# Side-chain swaps in a minibinder against the Obg domain

The target was the Obg domain of GTPase Obg from Francisella tularensis subsp. tularensis.

Target sequence: MRFVDEVVIKLQAGKGGNGCVSFRREKYVPRGGPDGGDGGNGGSIYLKADENVNTLIDYRYKREYYAENGRPGEGRNCYGKAGEDLYLVVPVGTSVFDIDTNKKIGEVLQHGQTFKLVSGGKRGIGNTHFKSSTNQAPRKFTLGEEGEYKEVRLELNLL

Starting binder, the first template: NNEREDVDWMRKMLKVIIEYLEEIAPEDNKEDREFIEESKETFNKKQAMAKSYFAAGESPESKALVKKLKAQLQESFIKSMERVEEIEERRAQ

Here is the predicted structure of the unmutated complex.
């Protein structure tokens, strides 16, 4: 019977950055059009297999992981920076199970292989997309979306 | 707290659109000027509600009120943008 090393962790991908509402304020142009930029996408969380890592022990001491939120949009058509992705380094041969369904959702079997655990939230849209007075689409902005949340069990089967 | 941050963002965006309305609305158009004054009054009410709800803490009731306030701010923003579009459309004619 093989010994199984396992941990349960909570994963929160980053929220998308909010879209911006702003209007150009240029010299000699007192009523400028929309120039608010989009937010950035929220960061995702991945597993990454590393042949030089042999245990899940670090995940017993820190069990909650958060990827970076996307930054909000700004004026002058400046879009927000995407949130950085988070890579959780695990041994080659690590499997992932959804804690709620107990379903296997992935595995990393080779050095350098990655697997996306949770996706970052979609960016919000800025008002620059509503530039023309003849545009039939609603003239608005959107908030960024929440990133995915999962609680997962990581499992490593030892020889 | 993402919901509180979203409320603060919506308040900021609503303020921006109201200020823009003040810049583009004709001074002699009574309907536009009344809409702007009503919008400022609504903005001040929503700002006070946000301060009150945030001070009440993180109870389930407070969280529900914050979500409701977020939706109300989105609705107010849409009405303000529709007025911007109406004013700009009149100017294009």

All structures and effects on binding described here were predicted by a model, and none was measured in an experiment.

## Trial 1: Tyr20Leu, Ile24Asp and Lys70Ile

On binder helix 1, Tyr20 lay against target Phe23 and Ile24 against target Arg31, while Lys70 on helix 3 grazed target Leu143. With all three swapped, the modelled interaction got much weaker, and the template was kept. The binder could not be placed reliably, so its new contacts were unknown. Lost nonpolar packing along helix 1 may have contributed, but no single swap could be blamed.

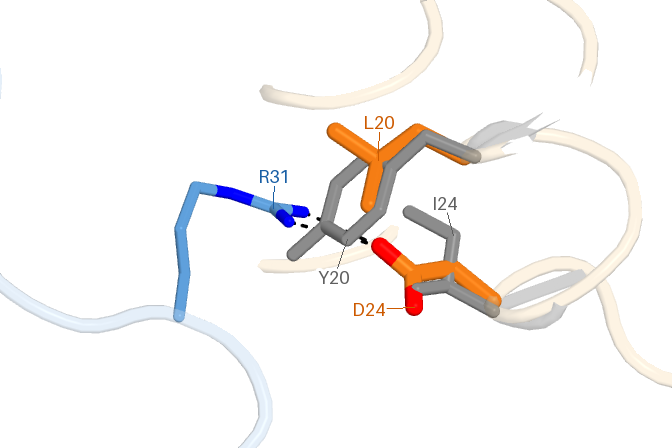
Tyr20Leu and Ile24Asp with target Arg31, the old binder overlaid on the new pose (old side chains gray, new ones orange, target residues blue). These views use one predicted model apiece and draw its polar contacts as dashes; some don't hold up in repeat predictions, and the text doesn't count them.

## Trial 2: Ala50Gly, Ser62Ile and Met81Phe

Binder Met81 on helix 3 touched target Arg139, whereas Ala50 on helix 2 and Ser62 on helix 3 had no lasting target contact. The swaps were expected to help, and this variant became the template. Phe81 settled against target Val21 and Lys140, while the other two positions stayed out of the interface. An aromatic ring plausibly suited the valine and the lysine's hydrocarbon stem, although this trial did not isolate it.

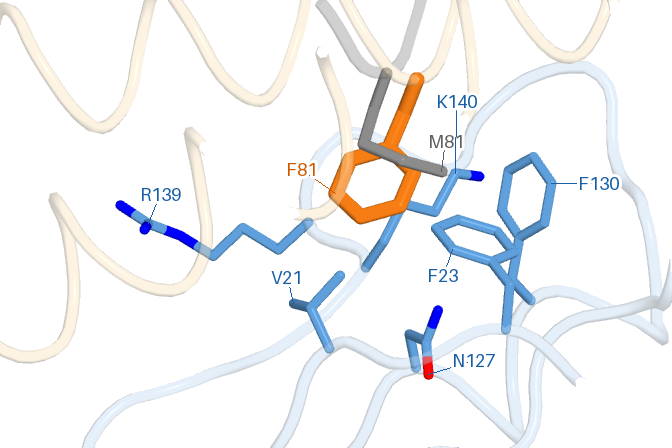
Met81Phe with target Val21, Phe23, Asn127, Phe130, Arg139 and Lys140.

## Trial 3: Met13Ala

Binder Met13, midway along helix 1, rested on target Cys20 and Val21. Trimming it to alanine weakened the modelled interaction, so the swap was dropped. Ala13 touched target Val21 and Phe141 but not Cys20, and binder Phe81 lost target Val21. A lone methyl group probably filled this nonpolar patch too poorly.

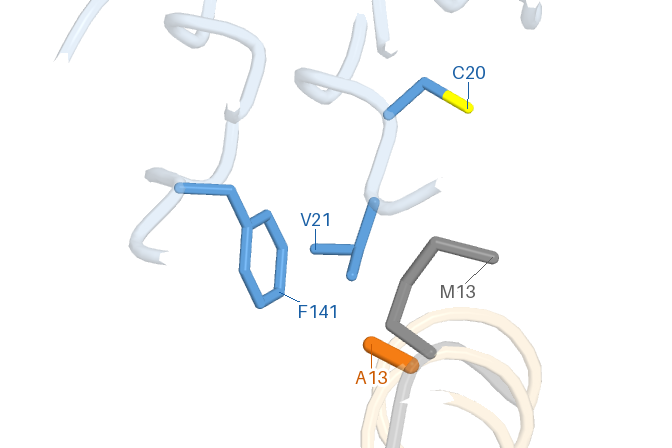
Met13Ala with target Cys20, Val21 and Phe141.

## Trial 4: Ile17Leu

Binder Ile17 on helix 1 leaned on target Phe23. Leucine was expected to help slightly and entered the template. It met the same ring, so the contacts did not explain the gain, though moving the side chain's branch point may have eased the fit or favored the helix.

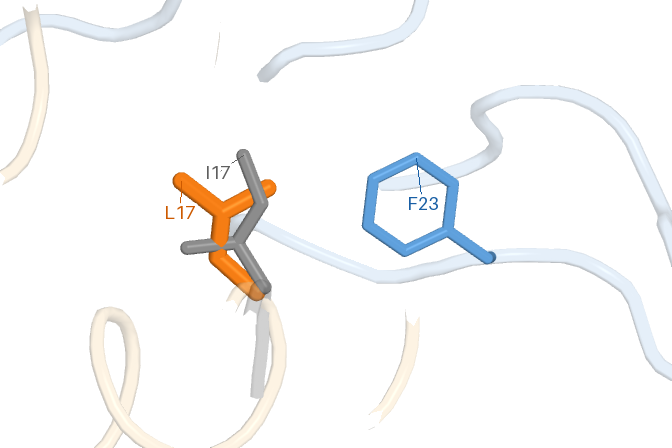
Ile17Leu beside target Phe23.

## Trial 5: Ile78Leu

Binder Ile78 on helix 3 sat against target Pro138. Leucine left the modelled interaction about the same and was not adopted. Leu78 still touched that proline and, despite some shifts elsewhere, the two similarly sized nonpolar residues appeared interchangeable.

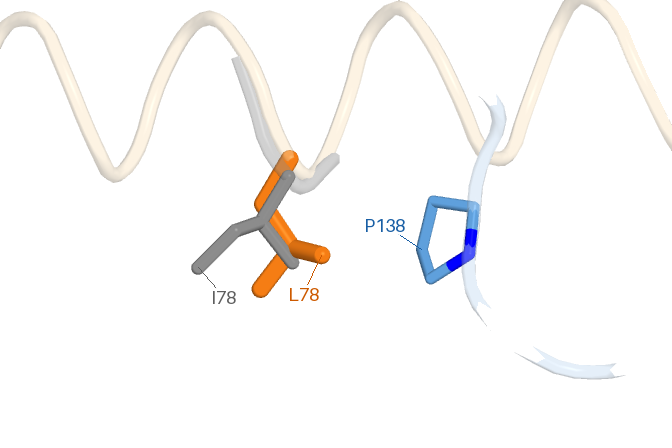
Ile78Leu beside target Pro138.

## Trial 6: Asp8Glu and Phe81Met

In the template, binder Phe81 contacted target Val21, Lys140 and Phe141, while Asp8 on helix 1 had no regular target partner. The pair of swaps was expected to hurt and was discarded. Met81 reached only target Pro138, Glu8 stayed uninvolved, and binder Glu85 lost its salt bridge to target Lys140. Together with trial 2, this suggested a preference for the ring at position 81, though both trials included other swaps.

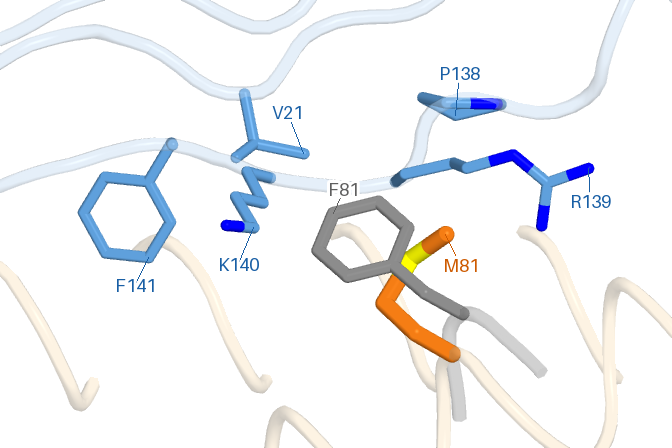
Phe81Met with target Val21, Pro138, Arg139, Lys140 and Phe141.

## Trial 7: Trp9Ser and Glu85Ala

Binder Trp9 on helix 1 nestled among target Asn18, Gly19, Cys20, Pro72 and Phe141 and hydrogen-bonded to the Gly19 backbone. Binder Glu85 on helix 3 paired with target Lys140. The modelled interaction got weaker, and the template stood. Ser9 only brushed target Asn18, and Ala85 offered no salt bridge. Either loss could have mattered.

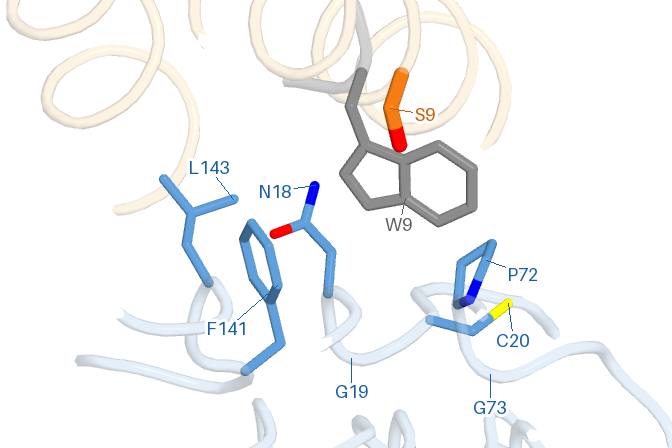
Trp9Ser with target Asn18, Gly19, Cys20, Pro72 and Phe141.

## Trial 8: Ile24Trp

Binder Ile24 lay alongside target Arg31. Tryptophan there was expected to hurt badly and was not retained. Trp24 met target Tyr28 and Pro30 instead. Binder Tyr20 lost a hydrogen bond to the backbone of target Gly32, and binder Phe81 left target Val21 and Lys140. The bulky ring probably did not fit the isoleucine's place and shifted both contacting helices.

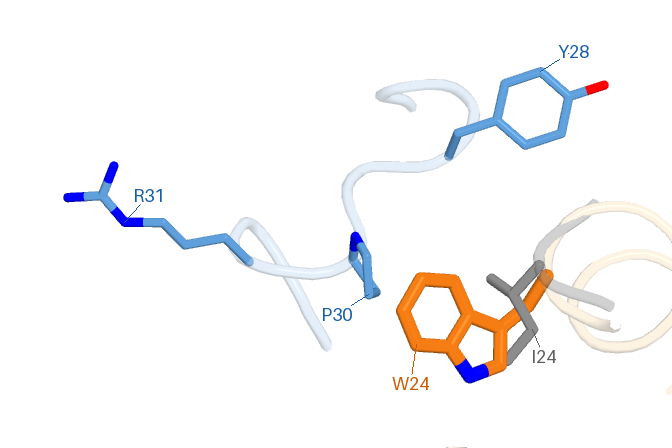
Ile24Trp with target Tyr28, Pro30 and Arg31.

## Trial 9: Trp9Ser and Arg91Leu

Binder Trp9 occupied the site around target Gly19, and Arg91 on helix 3 touched target Arg31, bringing two positive charges together. The swaps made the modelled interaction far weaker, and neither was kept. Ser9 contacted and hydrogen-bonded to target Asn18, while Leu91 hardly reached target Arg31. Any relief of repulsion apparently could not make up for the missing indole ring.

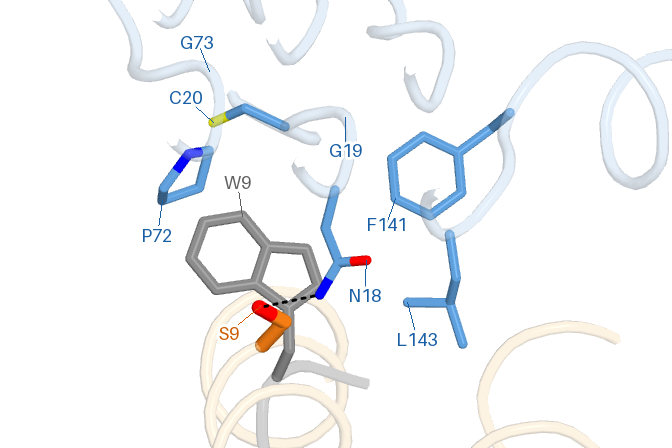
Trp9Ser among target Asn18, Gly19, Cys20, Pro72 and Phe141.

## Trial 10: Trp9Ser

Binder Trp9, which spanned the target loops carrying Gly19, Pro72 and Phe141, was swapped alone. The modelled interaction got much weaker, leaving the template unchanged. No dependable bound arrangement emerged. This tied the loss to position 9, where the broad indole and its hydrogen bond likely anchored the binder in a way that a small serine could not.

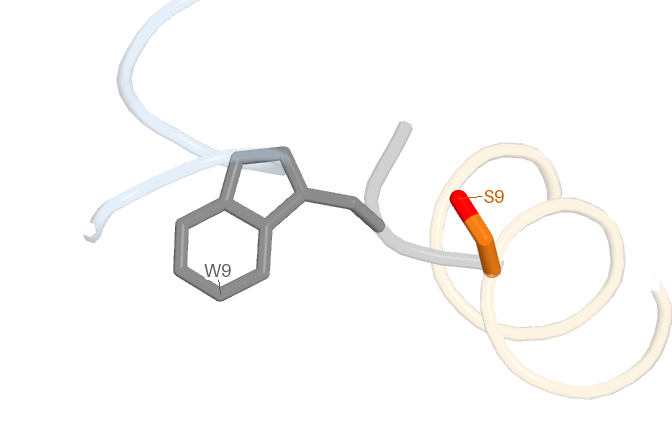
Trp9Ser, with the old binder overlaid on the new pose.

## Trial 11: Asn2His, Glu85Asp and Arg91Leu

Binder Asn2, at the start of helix 1, touched target Lys15 and hydrogen-bonded to target Glu146. Binder Glu85 and Arg91 met target Lys140 and Arg31, respectively. The combination was expected to be neutral and was not carried forward. His2 kept both partners and added a hydrogen bond to target Asn69, Asp85 preserved the salt bridge, and Leu91 lay against target Arg31. These positions seemed tolerant, although opposing effects might have cancelled.

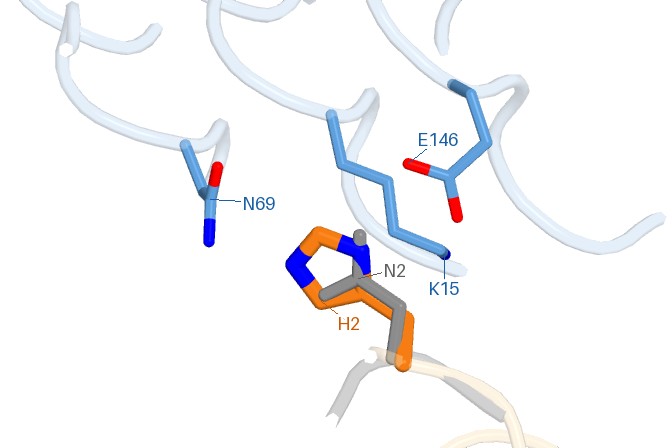
Asn2His with target Lys15, Asn69 and Glu146.

## Trial 12: Phe77Ile and Ile78Asp

On binder helix 3, Phe77 touched target Phe141 and Ile78 touched target Pro138. The modelled interaction got stronger, and both swaps joined the template. Ile77 kept the contact with target Phe141, while Asp78 formed a salt bridge with target Arg139. Binder Met10, Leu17 and Gln74 also gained contacts with target Phe141, Val21 and Arg139, respectively. An acid facing this basic loop was a plausible cause, but the smaller residue at 77 may also have let the helices settle closer.

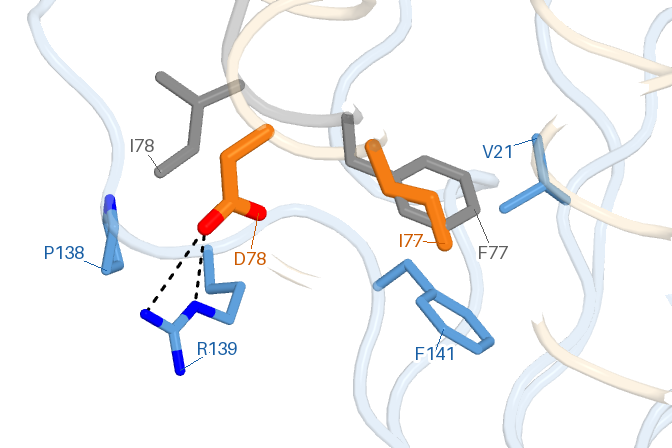
Phe77Ile and Ile78Asp with target Val21, Pro138, Arg139 and Phe141.

## Trial 13: Glu3Asp, Trp9Ser and Ser39Ala

Binder Glu3 on helix 1 sat near the similarly charged target Glu146, Trp9 held its site by target Gly19, and Ser39 on helix 2 lay outside the interface. The swaps were expected to hurt severely and were dropped. The binder's placement became uncertain, most likely through loss of the tryptophan, which had been enough in trial 10.

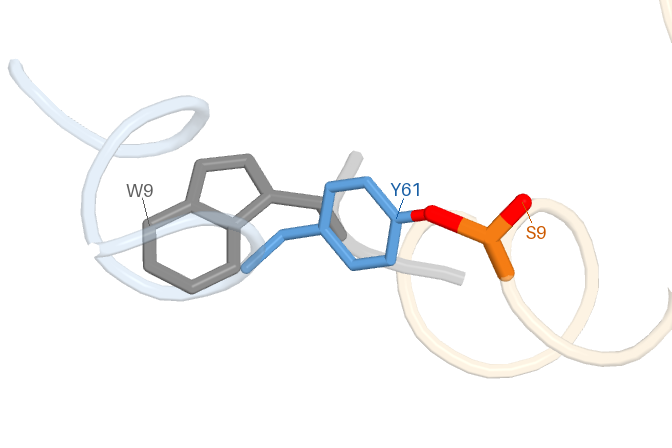
Trp9Ser with target Tyr61, the old binder overlaid on the new pose.

## Trial 14: Trp9Asn and Glu88Leu

Binder Trp9 bridged the target loops around Gly19, Pro72 and Phe141, while Glu88 on helix 3 had no persistent target contact. The modelled interaction weakened, so the template stayed. Asn9 only skimmed target Asn18, Gly19 and Phe141, and Leu88 found no partner. An amide can donate a hydrogen bond, but it probably lacked the reach and surface of the indole.

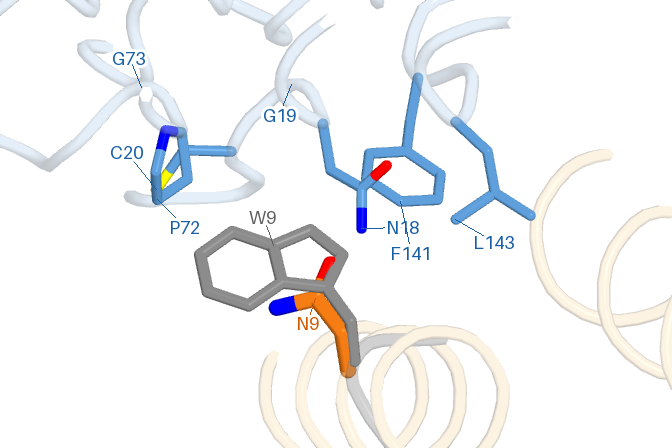
Trp9Asn with target Asn18, Gly19, Cys20, Pro72 and Phe141.

## Trial 15: Met13Val, Ile77Leu and Arg91Gln

Binder Met13 covered target Cys20, Val21 and Phe141, binder Ile77 shared that phenylalanine, and binder Arg91 lay near target Arg31. Predicted binding was essentially unchanged, and the template was retained. Val13 kept target Val21 and Phe141, Leu77 kept target Phe141, and Gln91 hydrogen-bonded to target Arg31. Valine lost target Cys20 just as alanine had, so its extra bulk may have sufficed, or the other swaps may have offset a loss.

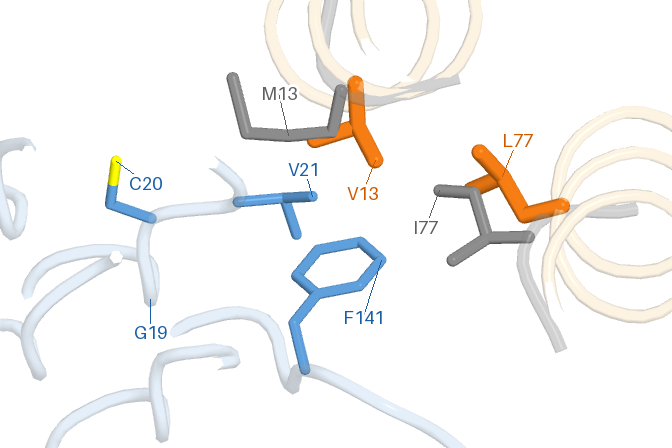
Met13Val and Ile77Leu with target Gly19, Cys20, Val21 and Phe141.

## Trial 16: Trp9Ser and Asp78Asn

Binder Trp9 was seated against target Gly19 and its neighbors, and binder Asp78 paired with target Arg139. Swapping both left the modelled interaction far weaker, and the variant was set aside. Its position was too uncertain to assign contacts. Losing the indole could have accounted for this, so the cost of neutralizing position 78 remained unknown.

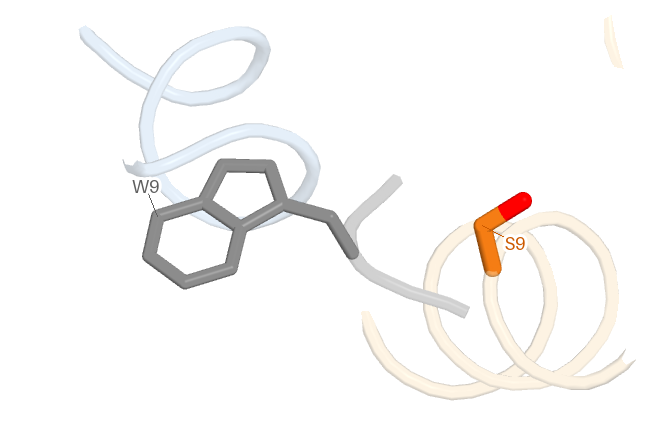
Trp9Ser, shown with the old binder superimposed on the new pose.

## Trial 17: Asp6Gln and Gln74Tyr

Binder Asp6 on helix 1 formed a salt bridge with target Lys15 and a hydrogen bond with target Asn18, touching target Leu143 and lying near the acidic target Glu146. Binder Gln74 on helix 3 touched target Arg139 and hydrogen-bonded to the backbone of target Phe141. The swaps were expected to make little difference and were not adopted.

Gln6 kept target Leu143 and hydrogen-bonded to the backbone of target Gly144. Tyr74 spread over target Arg139, Phe141, Thr142 and Leu143, with a hydrogen bond to the Leu143 backbone. These gains may have been offset by the lost salt bridge and by binder Trp9 no longer lying against target Gly19 and Cys20.

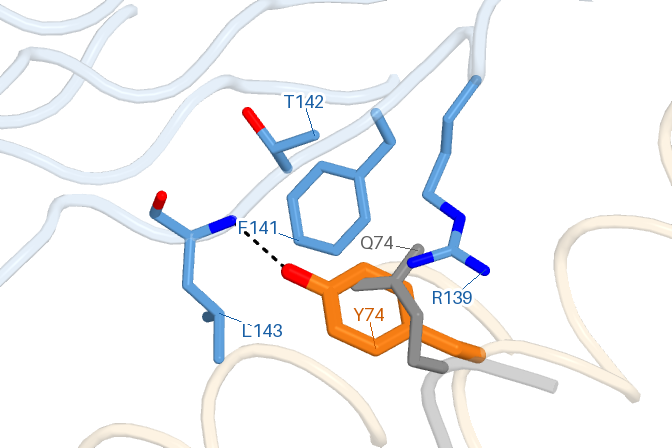
Gln74Tyr with target Arg139, Phe141, Thr142 and Leu143.

## The resulting design and what the target favors

The best design was the template from trial 12, carrying Ile17Leu, Ala50Gly, Ser62Ile, Phe77Ile, Ile78Asp and Met81Phe. Its modelled interaction was far stronger than that of the start, and its interface was predicted with confidence.

Final sequence: NNEREDVDWMRKMLKVLIEYLEEIAPEDNKEDREFIEESKETFNKKQAMGKSYFAAGESPEIKALVKKLKAQLQESIDKSFERVEEIEERRAQ

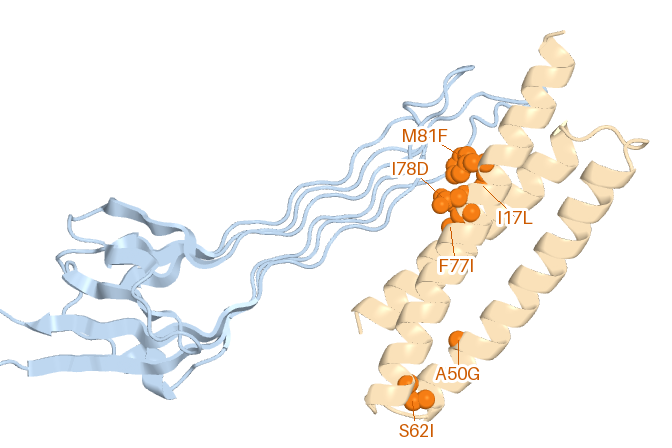
The final complex, with the target pale blue, the binder pale orange and side chains that differ from the start as orange spheres.

On binder helix 1, the predictions favored tryptophan at 9, spanning the target loops and hydrogen-bonding to the backbone of target Gly19. A nonpolar stripe of Met10, Met13, Val16, Leu17 and Tyr20 followed it, covering target Val21, Phe23 and Phe141. Position 13 appeared to need more bulk than alanine, 17 slightly preferred leucine to isoleucine, and 24 fared best with isoleucine beside target Arg31.

On binder helix 3, the predictions favored phenylalanine at 81 against target Val21 and Lys140, along with an aliphatic residue at 77 combined with aspartate at 78 facing target Arg139. Either acid at 85 could pair with target Lys140.

The predictions argued against small polar residues at 9, alanine at 13, tryptophan at 24, and the combination of Tyr20Leu, Ile24Asp and Lys70Ile. Variants with new hydrogen bonds at binder positions 2, 6, 74 or 91 brought no net predicted gain.